Biochemist: How does a nanobody grip a site that mixes exposed backbone and charged side chains with a few nonpolar ones? The target is a fibronectin type III domain-containing protein from Sphingobacterium.

Target sequence: MRLSDTNQSGQARLNFVKQPRVRVYEYCYRRVGTPEEPWSDRITTTSSRNNIIAPLEPGHYYEVRVRAVNSKGAGDWSNTARLLVR

Starting nanobody: EVQLVESGGGLVRAGGSLRLSCAASLRTSSLDKFLVGWFRQDPGKEREFVAAILFSSGSSSYPDSVKGRFTISKDNARNAVYLQMNNLKPEDTAVYYCAVKRGYGLNPRGFEYWGQGTQVTVSS

Here is the predicted structure of the unmutated complex.
Amino acid sequence: MRLSDTNQSGQARLNFVKQPRVRVYEYCYRRVGTPEEPWSDRITTTSSRNNIIAPLEPGHYYEVRVRAVNSKGAGDWSNTARLLVR
Amino acid sequence: EVQLVESGGGLVRAGGSLRLSCAASLRTSSLDKFLVGWFRQDPGKEREFVAAILFSSGSSSYPDSVKGRFTISKDNARNAVYLQMNNLKPEDTAVYYCAVKRGYGLNPRGFEYWGQGTQVTVSS
């Protein structure tokens, strides 16, 4: 899973590797800080590429986590990826 | 404890422009910790995200349906947010709402305070 810059300030791009036979995923993001900030509402996607996250505050780290969703419900959250948003 | 008042709606011909305003009234603070959003709703449909701005930085986001035509902006001194709507189409006809939340995310269910709405009608 990778969180990267876009050509626009205050944005991030999320890419991840799909699991076999899983078509639906959820992700959420938050600003990295002390105390720990709450996660955003879950975002549902069927795409593993070019998931745009905006608006974000430039000059701050953000982190994202992803999970697979299937007929039995949602799986475990991934490890987080971080980006310093420009 | 945020009160929001929208203004600037009305009737306009296709291809025209309107500027919506959202004035915020807060007891003890500015909008600096808020994400401010514009949403629109046709009768019988769910609210649709139109534009959002982080009041602190001015970073903004738009869906593809309005990108390049609509611009969200802010005025720190007046605790106000604006939506400039250009090249309006009949499909843009709706009640437009401003809303605010602390935190992140564009799901309308997460927004804490809402204005009363202002009607925008685009005739062909």
């Amino acid at each position: 899973m990778r969180l990267s810059d876009t050509n626009q300030s205050g944005q991030a791009r999320l890419n991840f590797v799909k699991q076999p036979r899983v078509r639906v995923y959820e992700y959420c993001y938050r600003r990295v800080g002390t105390p720990e900030e709450p996660w955003s509402d879950r975002i549902t996607t069927t795409s593993s590429r070019n998931n745009i996250i905006a608006p974000l505050e430039p000059g701050h780290y953000y982190e994202v986590r992803v999970r697979a969703v299937n007929s039995k419900g949602a799986g475990d959250w991934s490890n987080t990826a971080r980006l310093l948003v420009r | 404890e945020v009160q929001l008042v929208e203004s600037g709606g009305g009737l306009v011909r296709a291809g025209g422009s309107l500027r919506l305003s959202c004035a915020a009234s807060l007891r003890t603070s500015s909008l600096d910790k808020f994400l401010v959003g514009w949403f629109r709703q046709d009768p019988g449909k769910e609210r649709e995200f139109v534009a959002a701005i982080l009041f602190s930085s001015g970073s903004s986001s738009y869906p593809d349906s309005v990108k390049g035509r609509f611009t969200i902006s802010k005025d720190n001194a007046r605790n106000a947010v604006y939506l400039q709507m250009n090249n309006l189409k009949p499909e843009d006809t709706a009640v437009y709402y401003c809303a605010v939340k602390r935190g992140y995310g564009l799901n309308p269910r997460g927004f804490e305070y809402w204005g009363q709405g202002t009607q925008v009608t685009v005739s062909s």

Structural biologist: Every structure and outcome here is computed rather than measured, with shifts in binding reflecting how a prediction model scores each interface. Numbering is sequential, not an antibody scheme, and residues are the nanobody's unless I say target.

Initially, Leu35 in CDR1 and Leu54, Ser59 and Ser61 in CDR2 meet the target loop from Ala54 to Glu57. In CDR3, Tyr104 and Gly105 engage the target strand from Tyr29 to Arg31, while Asn107 touches target Asp41.

Biochemist: What does L54F/Y104H do?

Structural biologist: It is predicted to bind far better and becomes the baseline. Phe54 covers target Pro55, Leu56 and Glu57 as leucine did, perhaps more fully, since aromatic rings pair well with proline. His104 keeps target Tyr29 but trades tyrosine's other contacts, including hydrogen bonds to target Arg31 and Glu37, for packing and a hydrogen bond with target Tyr62. Leu106 takes over from Leu35 against target Pro55. Neither change can be credited alone.

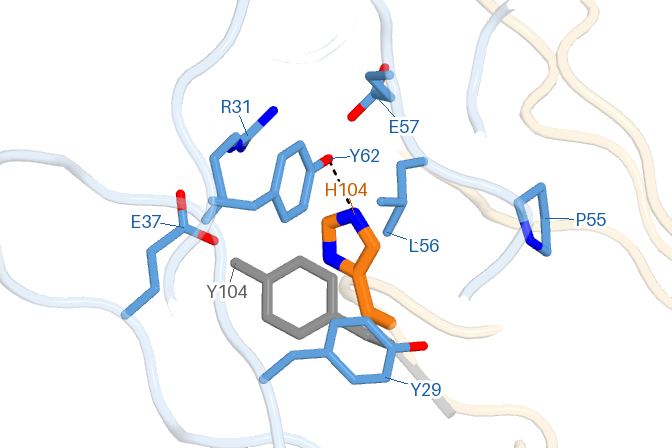
Y104H near target Tyr29 and Tyr62, with the old side chain gray, the new one orange and target residues blue. Here and below, any dashes link polar atoms that lie close in one sampled model; the discussion ignores those that don't recur across predictions.

Biochemist: And S59L/N107R?

Structural biologist: It is far inferior by the score. Ser59 hydrogen-bonds to the backbone of target Leu56 and Asn107 touches target Asp41, but the mutant cannot be placed reliably. Losing the serine hydroxyl may contribute.

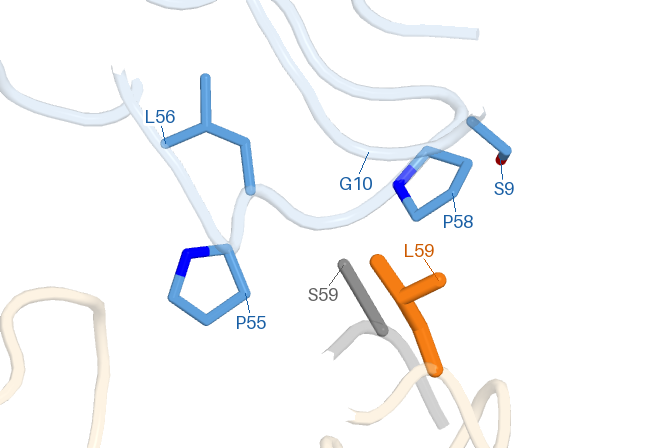
S59L beside target Leu56 and Pro58.

Biochemist: What about K33R/H104Y?

Structural biologist: It is predicted to be strongly deleterious. Neither residue at 33 holds a steady contact. Tyrosine regains target Arg30 and Arg31 and bonds to the target backbone, and Asn107 bonds to target Asp41. However, the hydrogen bonds from His104 to target Tyr62 and from Ser56 to target Glu57 disappear. Extra contacts need not make a better interface.

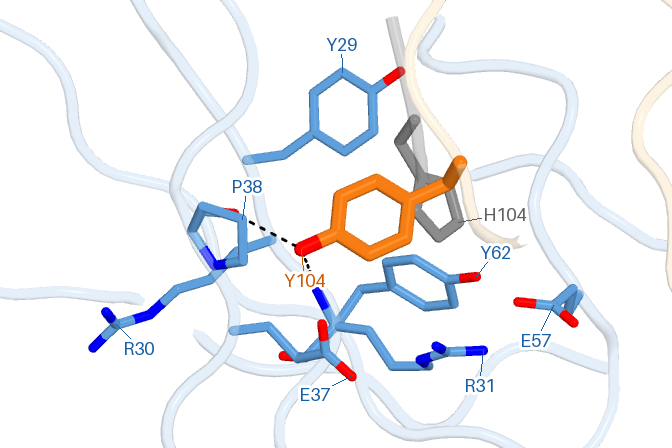
H104Y among target Tyr29, Arg31, Pro38 and Tyr62.

Biochemist: How does L35I/S56R fare?

Structural biologist: It is expected to be a much weaker binder, with no dependable docking arrangement. Leu35 only grazes target Pro55, while Ser56 bonds to target Glu57. Arginine complements that charge but may be too long for the space.

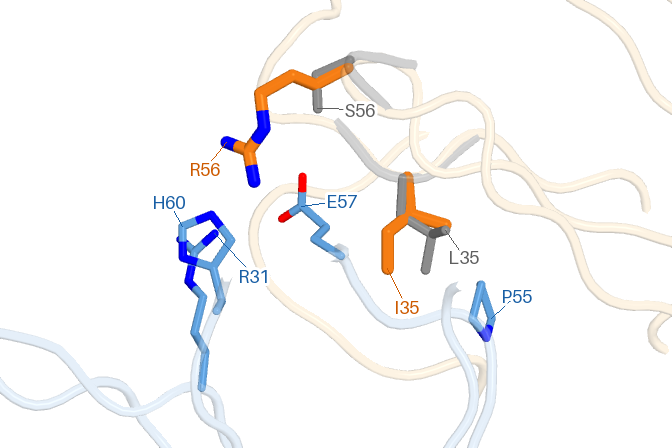
S56R and L35I overlaid on the baseline pose, near target Pro55 and Glu57.

Biochemist: And F54M/G105N?

Structural biologist: It is predicted to destabilize the complex greatly, leaving the pose uncertain. It removes the ring over target Pro55 and adds a side chain where glycine brushes target Tyr29; either could be costly.

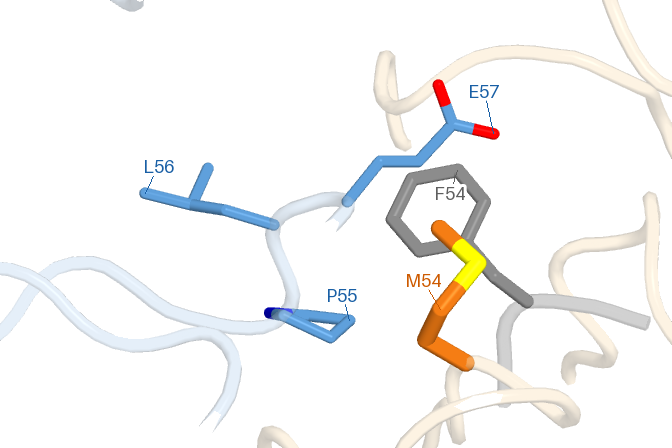
F54M beside target Pro55, Leu56 and Glu57.

Biochemist: What about F54Y/G105R?

Structural biologist: This mutant is predicted to bind far worse and has no trustworthy placement. Tyrosine preserves the ring, so I suspect crowding at 105, although the added hydroxyl could also matter.

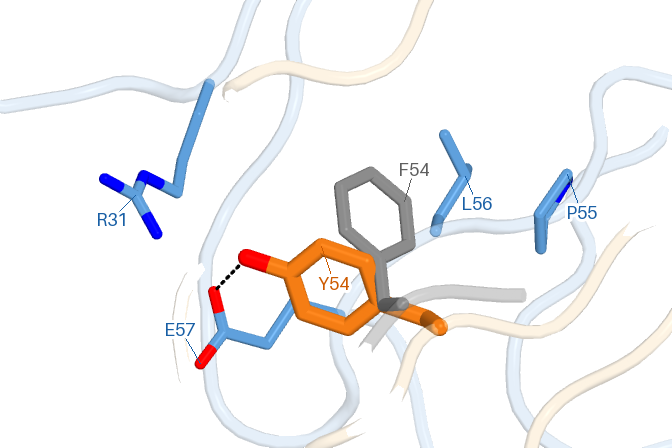
F54Y with target Arg31, Pro55 and Glu57.

Biochemist: What happens with F34Y/H104Y?

Structural biologist: It is inferior by the score. Position 34 makes no lasting contact either way. Tyr104 repeats the exchange seen in K33R/H104Y, including the lost hydrogen bonds to target Tyr62 and Glu57. That casts suspicion on Tyr104, though the contacts do not explain the smaller penalty here.

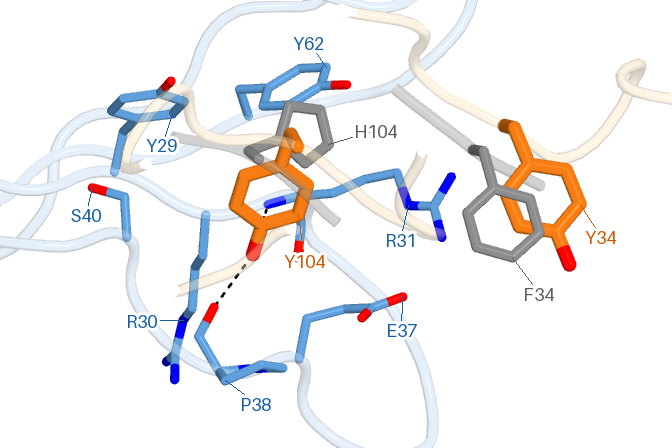
H104Y and F34Y with target Tyr29, Arg31 and Tyr62.

Biochemist: And L35I/S60D?

Structural biologist: It is predicted to be highly deleterious. Both original residues only skim target Pro55, and the mutant's position is unresolved, so the contacts offer little explanation.

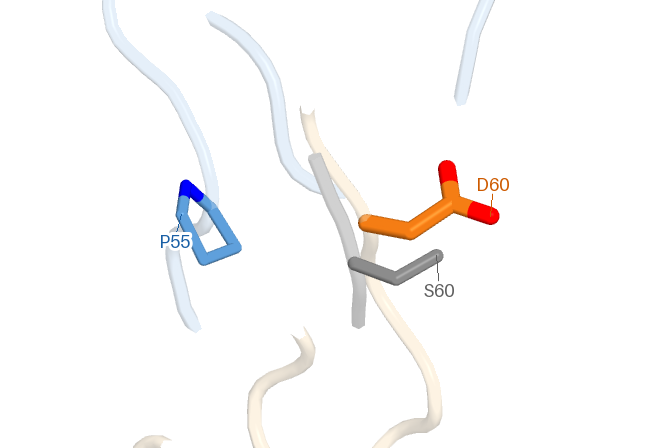
S60D beside target Pro55.

Biochemist: How about H104S/N107Q?

Structural biologist: It is predicted to be beneficial and becomes the baseline. Ser104 keeps target Tyr29 while releasing target Tyr62, so that hydrogen bond is dispensable. Gln107, one methylene longer than asparagine, retains target Asp41 and bonds to the backbone of target Arg42. Ala52 now meets target Pro55, and Arg109 meets target Asp41. Together, the changes may let CDR3 settle more closely.

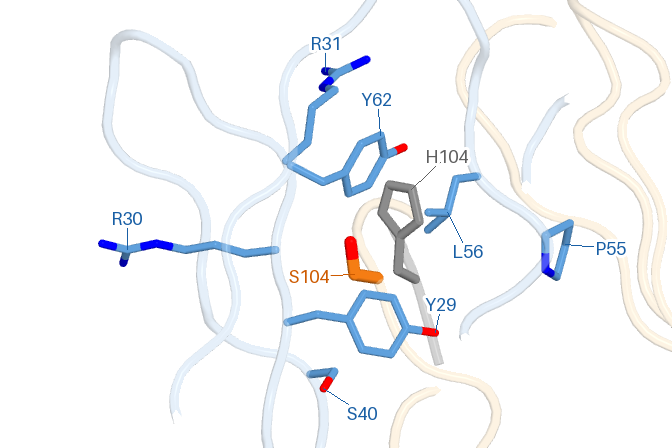
H104S near target Tyr29 and Tyr62.

Biochemist: What does S104T/L106I do?

Structural biologist: It is expected to be a weaker binder. Thr104 still touches target Tyr29, but Ile106 only grazes target Pro55, where leucine sat firmly, and Gly105 loses its backbone hydrogen bond to target Tyr29. Branching close to the backbone on both sides of glycine may distort the loop.

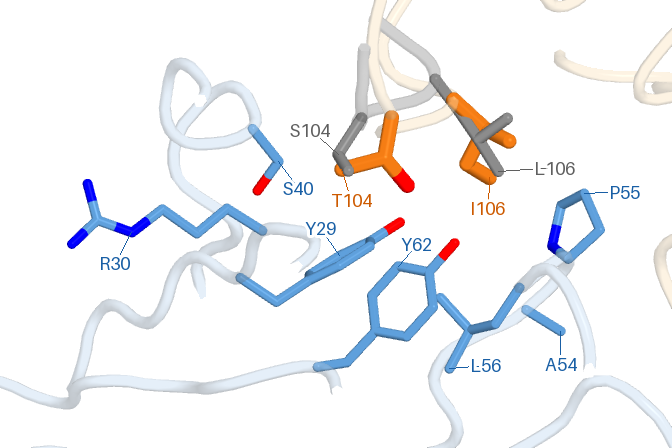
S104T and L106I with target Tyr29, Ala54 and Pro55.

Biochemist: And G105Q/Q107L?

Structural biologist: Predicted binding is far worse, with no reliable pose. Leucine cannot make glutamine's side-chain bond to target Arg42, and replacing glycine may disturb the backbone bond to target Tyr29.

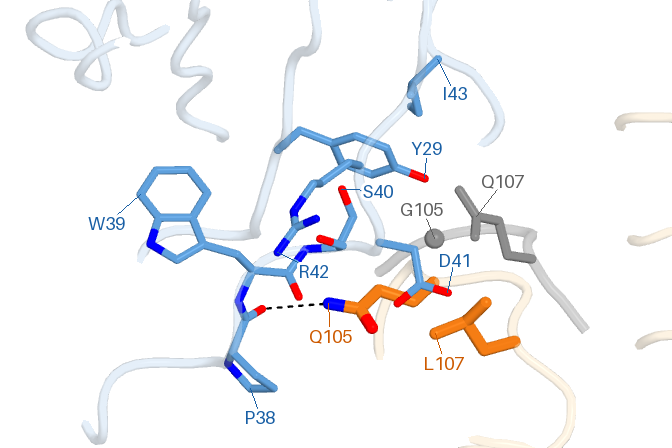
G105Q and Q107L near target Tyr29, Asp41 and Arg42.

Biochemist: What about S59L/G105H?

Structural biologist: It is far inferior by the score, and its docking is uncertain. Two small residues that hydrogen-bond to target Leu56 and Tyr29 become bulky, plausibly preventing close approach.

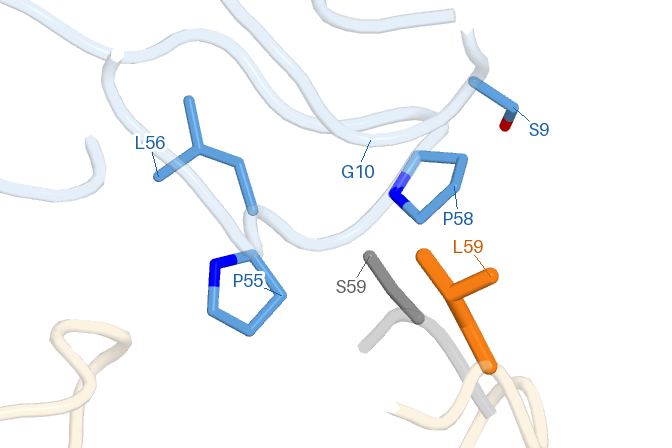
S59L with target Gly10, Leu56 and Pro58.

Biochemist: How does A52P/S59R fare?

Structural biologist: It is predicted to destabilize the complex severely, and no clear arrangement emerges. Proline might distort the backbone where Ala52 meets target Pro55, while arginine is unlikely to reproduce serine's short reach to target Leu56.

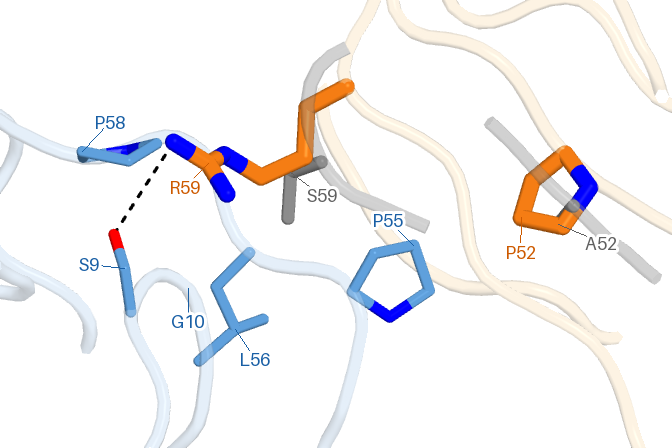
S59R and A52P near target Pro55 and Leu56.

Biochemist: And S59G/G110P?

Structural biologist: It is expected to be a much weaker binder, without a credible pose. Glycine removes the hydroxyl facing target Leu56, and proline may constrain CDR3 where Gly110 lightly touches target Asp41.

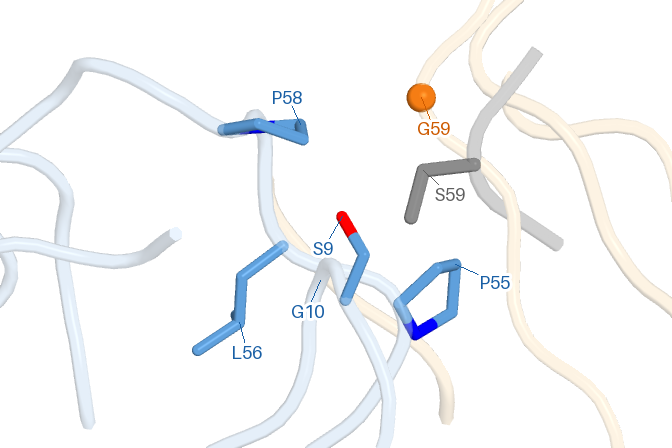
S59G beside target Pro55 and Leu56.

Biochemist: What happens with S59Y/Q107N?

Structural biologist: It is predicted to bind far worse. Tyr59 leaves target Leu56, bonding to the backbone of target Ser9 and resting against target Gly10 and Pro58. Asn107 keeps target Asp41 but misses target Arg42. Although Ser57 picks up target Glu57, Ala52 and Ser61 lose their packing and Gly105 its hydrogen bond, suggesting a shifted interface.

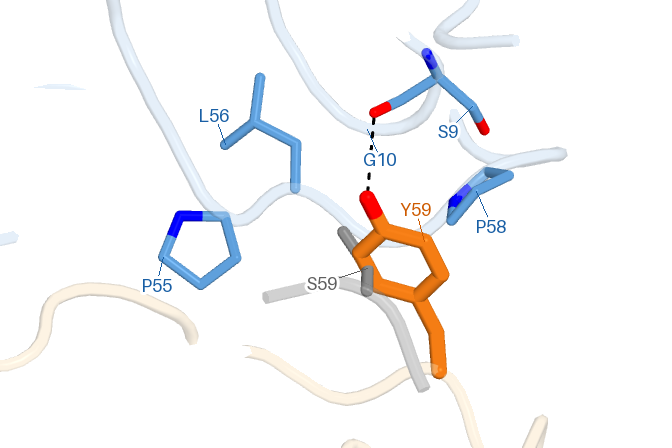
S59Y among target Ser9, Gly10, Leu56 and Pro58.

Biochemist: How about S61D/E112K?

Structural biologist: It is superior by the score and becomes the baseline. Asp61 lies against target Ala54 and Pro55 as serine did, and neither residue at 112 has a steady target partner. The contacts do not explain the gain; longer-range electrostatics might.

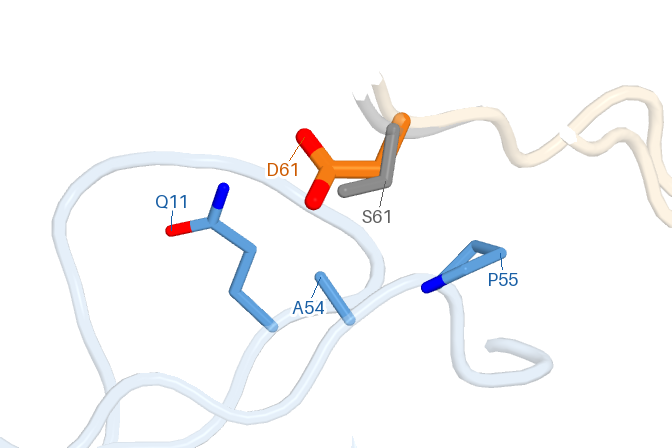
S61D near target Gln11, Ala54 and Pro55.

Biochemist: And S60G/G110P?

Structural biologist: It is predicted to be strongly deleterious, with placement unresolved. Ser60 and Gly110 merely brush target Pro55 and Asp41, respectively, so altered backbone flexibility seems a likelier cause than lost contact.

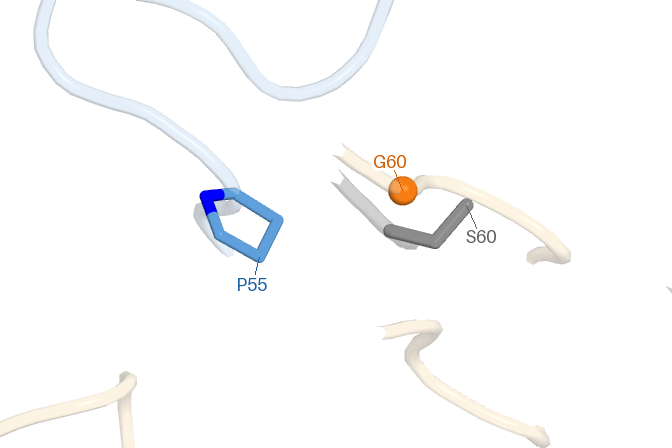
S60G beside target Pro55.

Biochemist: What does F54I/G103K do?

Structural biologist: It is far inferior by the score and lacks a dependable pose. Isoleucine removes the flat ring over target Pro55. Gly103 grazes target Glu37, but lysine's complementary charge may not compensate for its bulk.

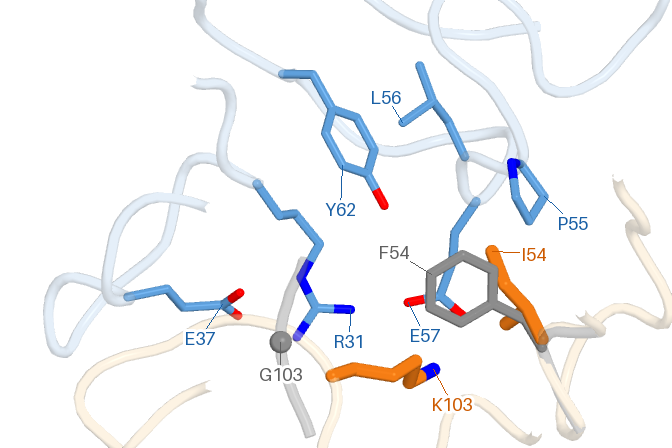
F54I and G103K overlaid on the baseline pose, near target Glu37 and Pro55.

Biochemist: Which design is best overall?

Structural biologist: The one carrying L54F/S61D/Y104S/N107Q/E112K. It is predicted to bind far better than the start, with a confidently modelled interface.

Its sequence: EVQLVESGGGLVRAGGSLRLSCAASLRTSSLDKFLVGWFRQDPGKEREFVAAIFFSSGSSDYPDSVKGRFTISKDNARNAVYLQMNNLKPEDTAVYYCAVKRGSGLQPRGFKYWGQGTQVTVSS

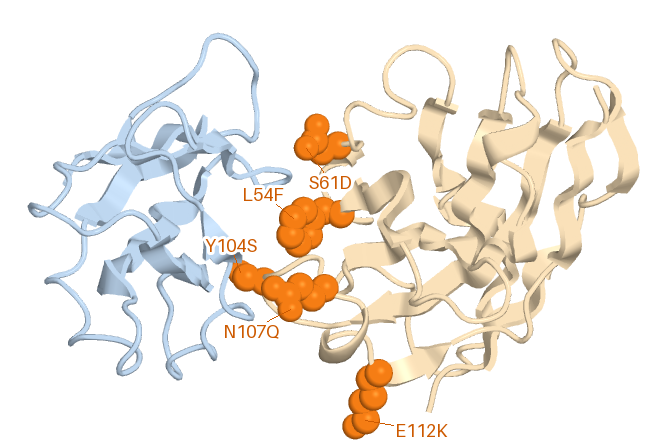
The whole final complex, with the target pale blue, the nanobody pale orange and side chains that differ from the start as orange spheres.

Biochemist: So what does this target want from a binder?

Structural biologist: The predictions favor nonpolar cover for target Pro55 from small Ala52, aromatic Phe54 and Leu106, with Asp61 alongside. Short hydroxyl side chains suit the same loop: Ser56 bonds to target Glu57, and Ser59 to the backbone of target Leu56. At target Tyr29, they favor compact Ser104 and the backbone of Gly105. Longer polar residues complete the grip, with Gln107 reaching the backbone of target Arg42 and Arg109 forming a salt bridge with target Asp41.

They disfavor replacing Phe54, Ser59 or Gly105, flanking Gly105 with beta-branched residues, and putting proline at 52 or 110. Because the changes come in pairs, each warning about a single position remains an inference.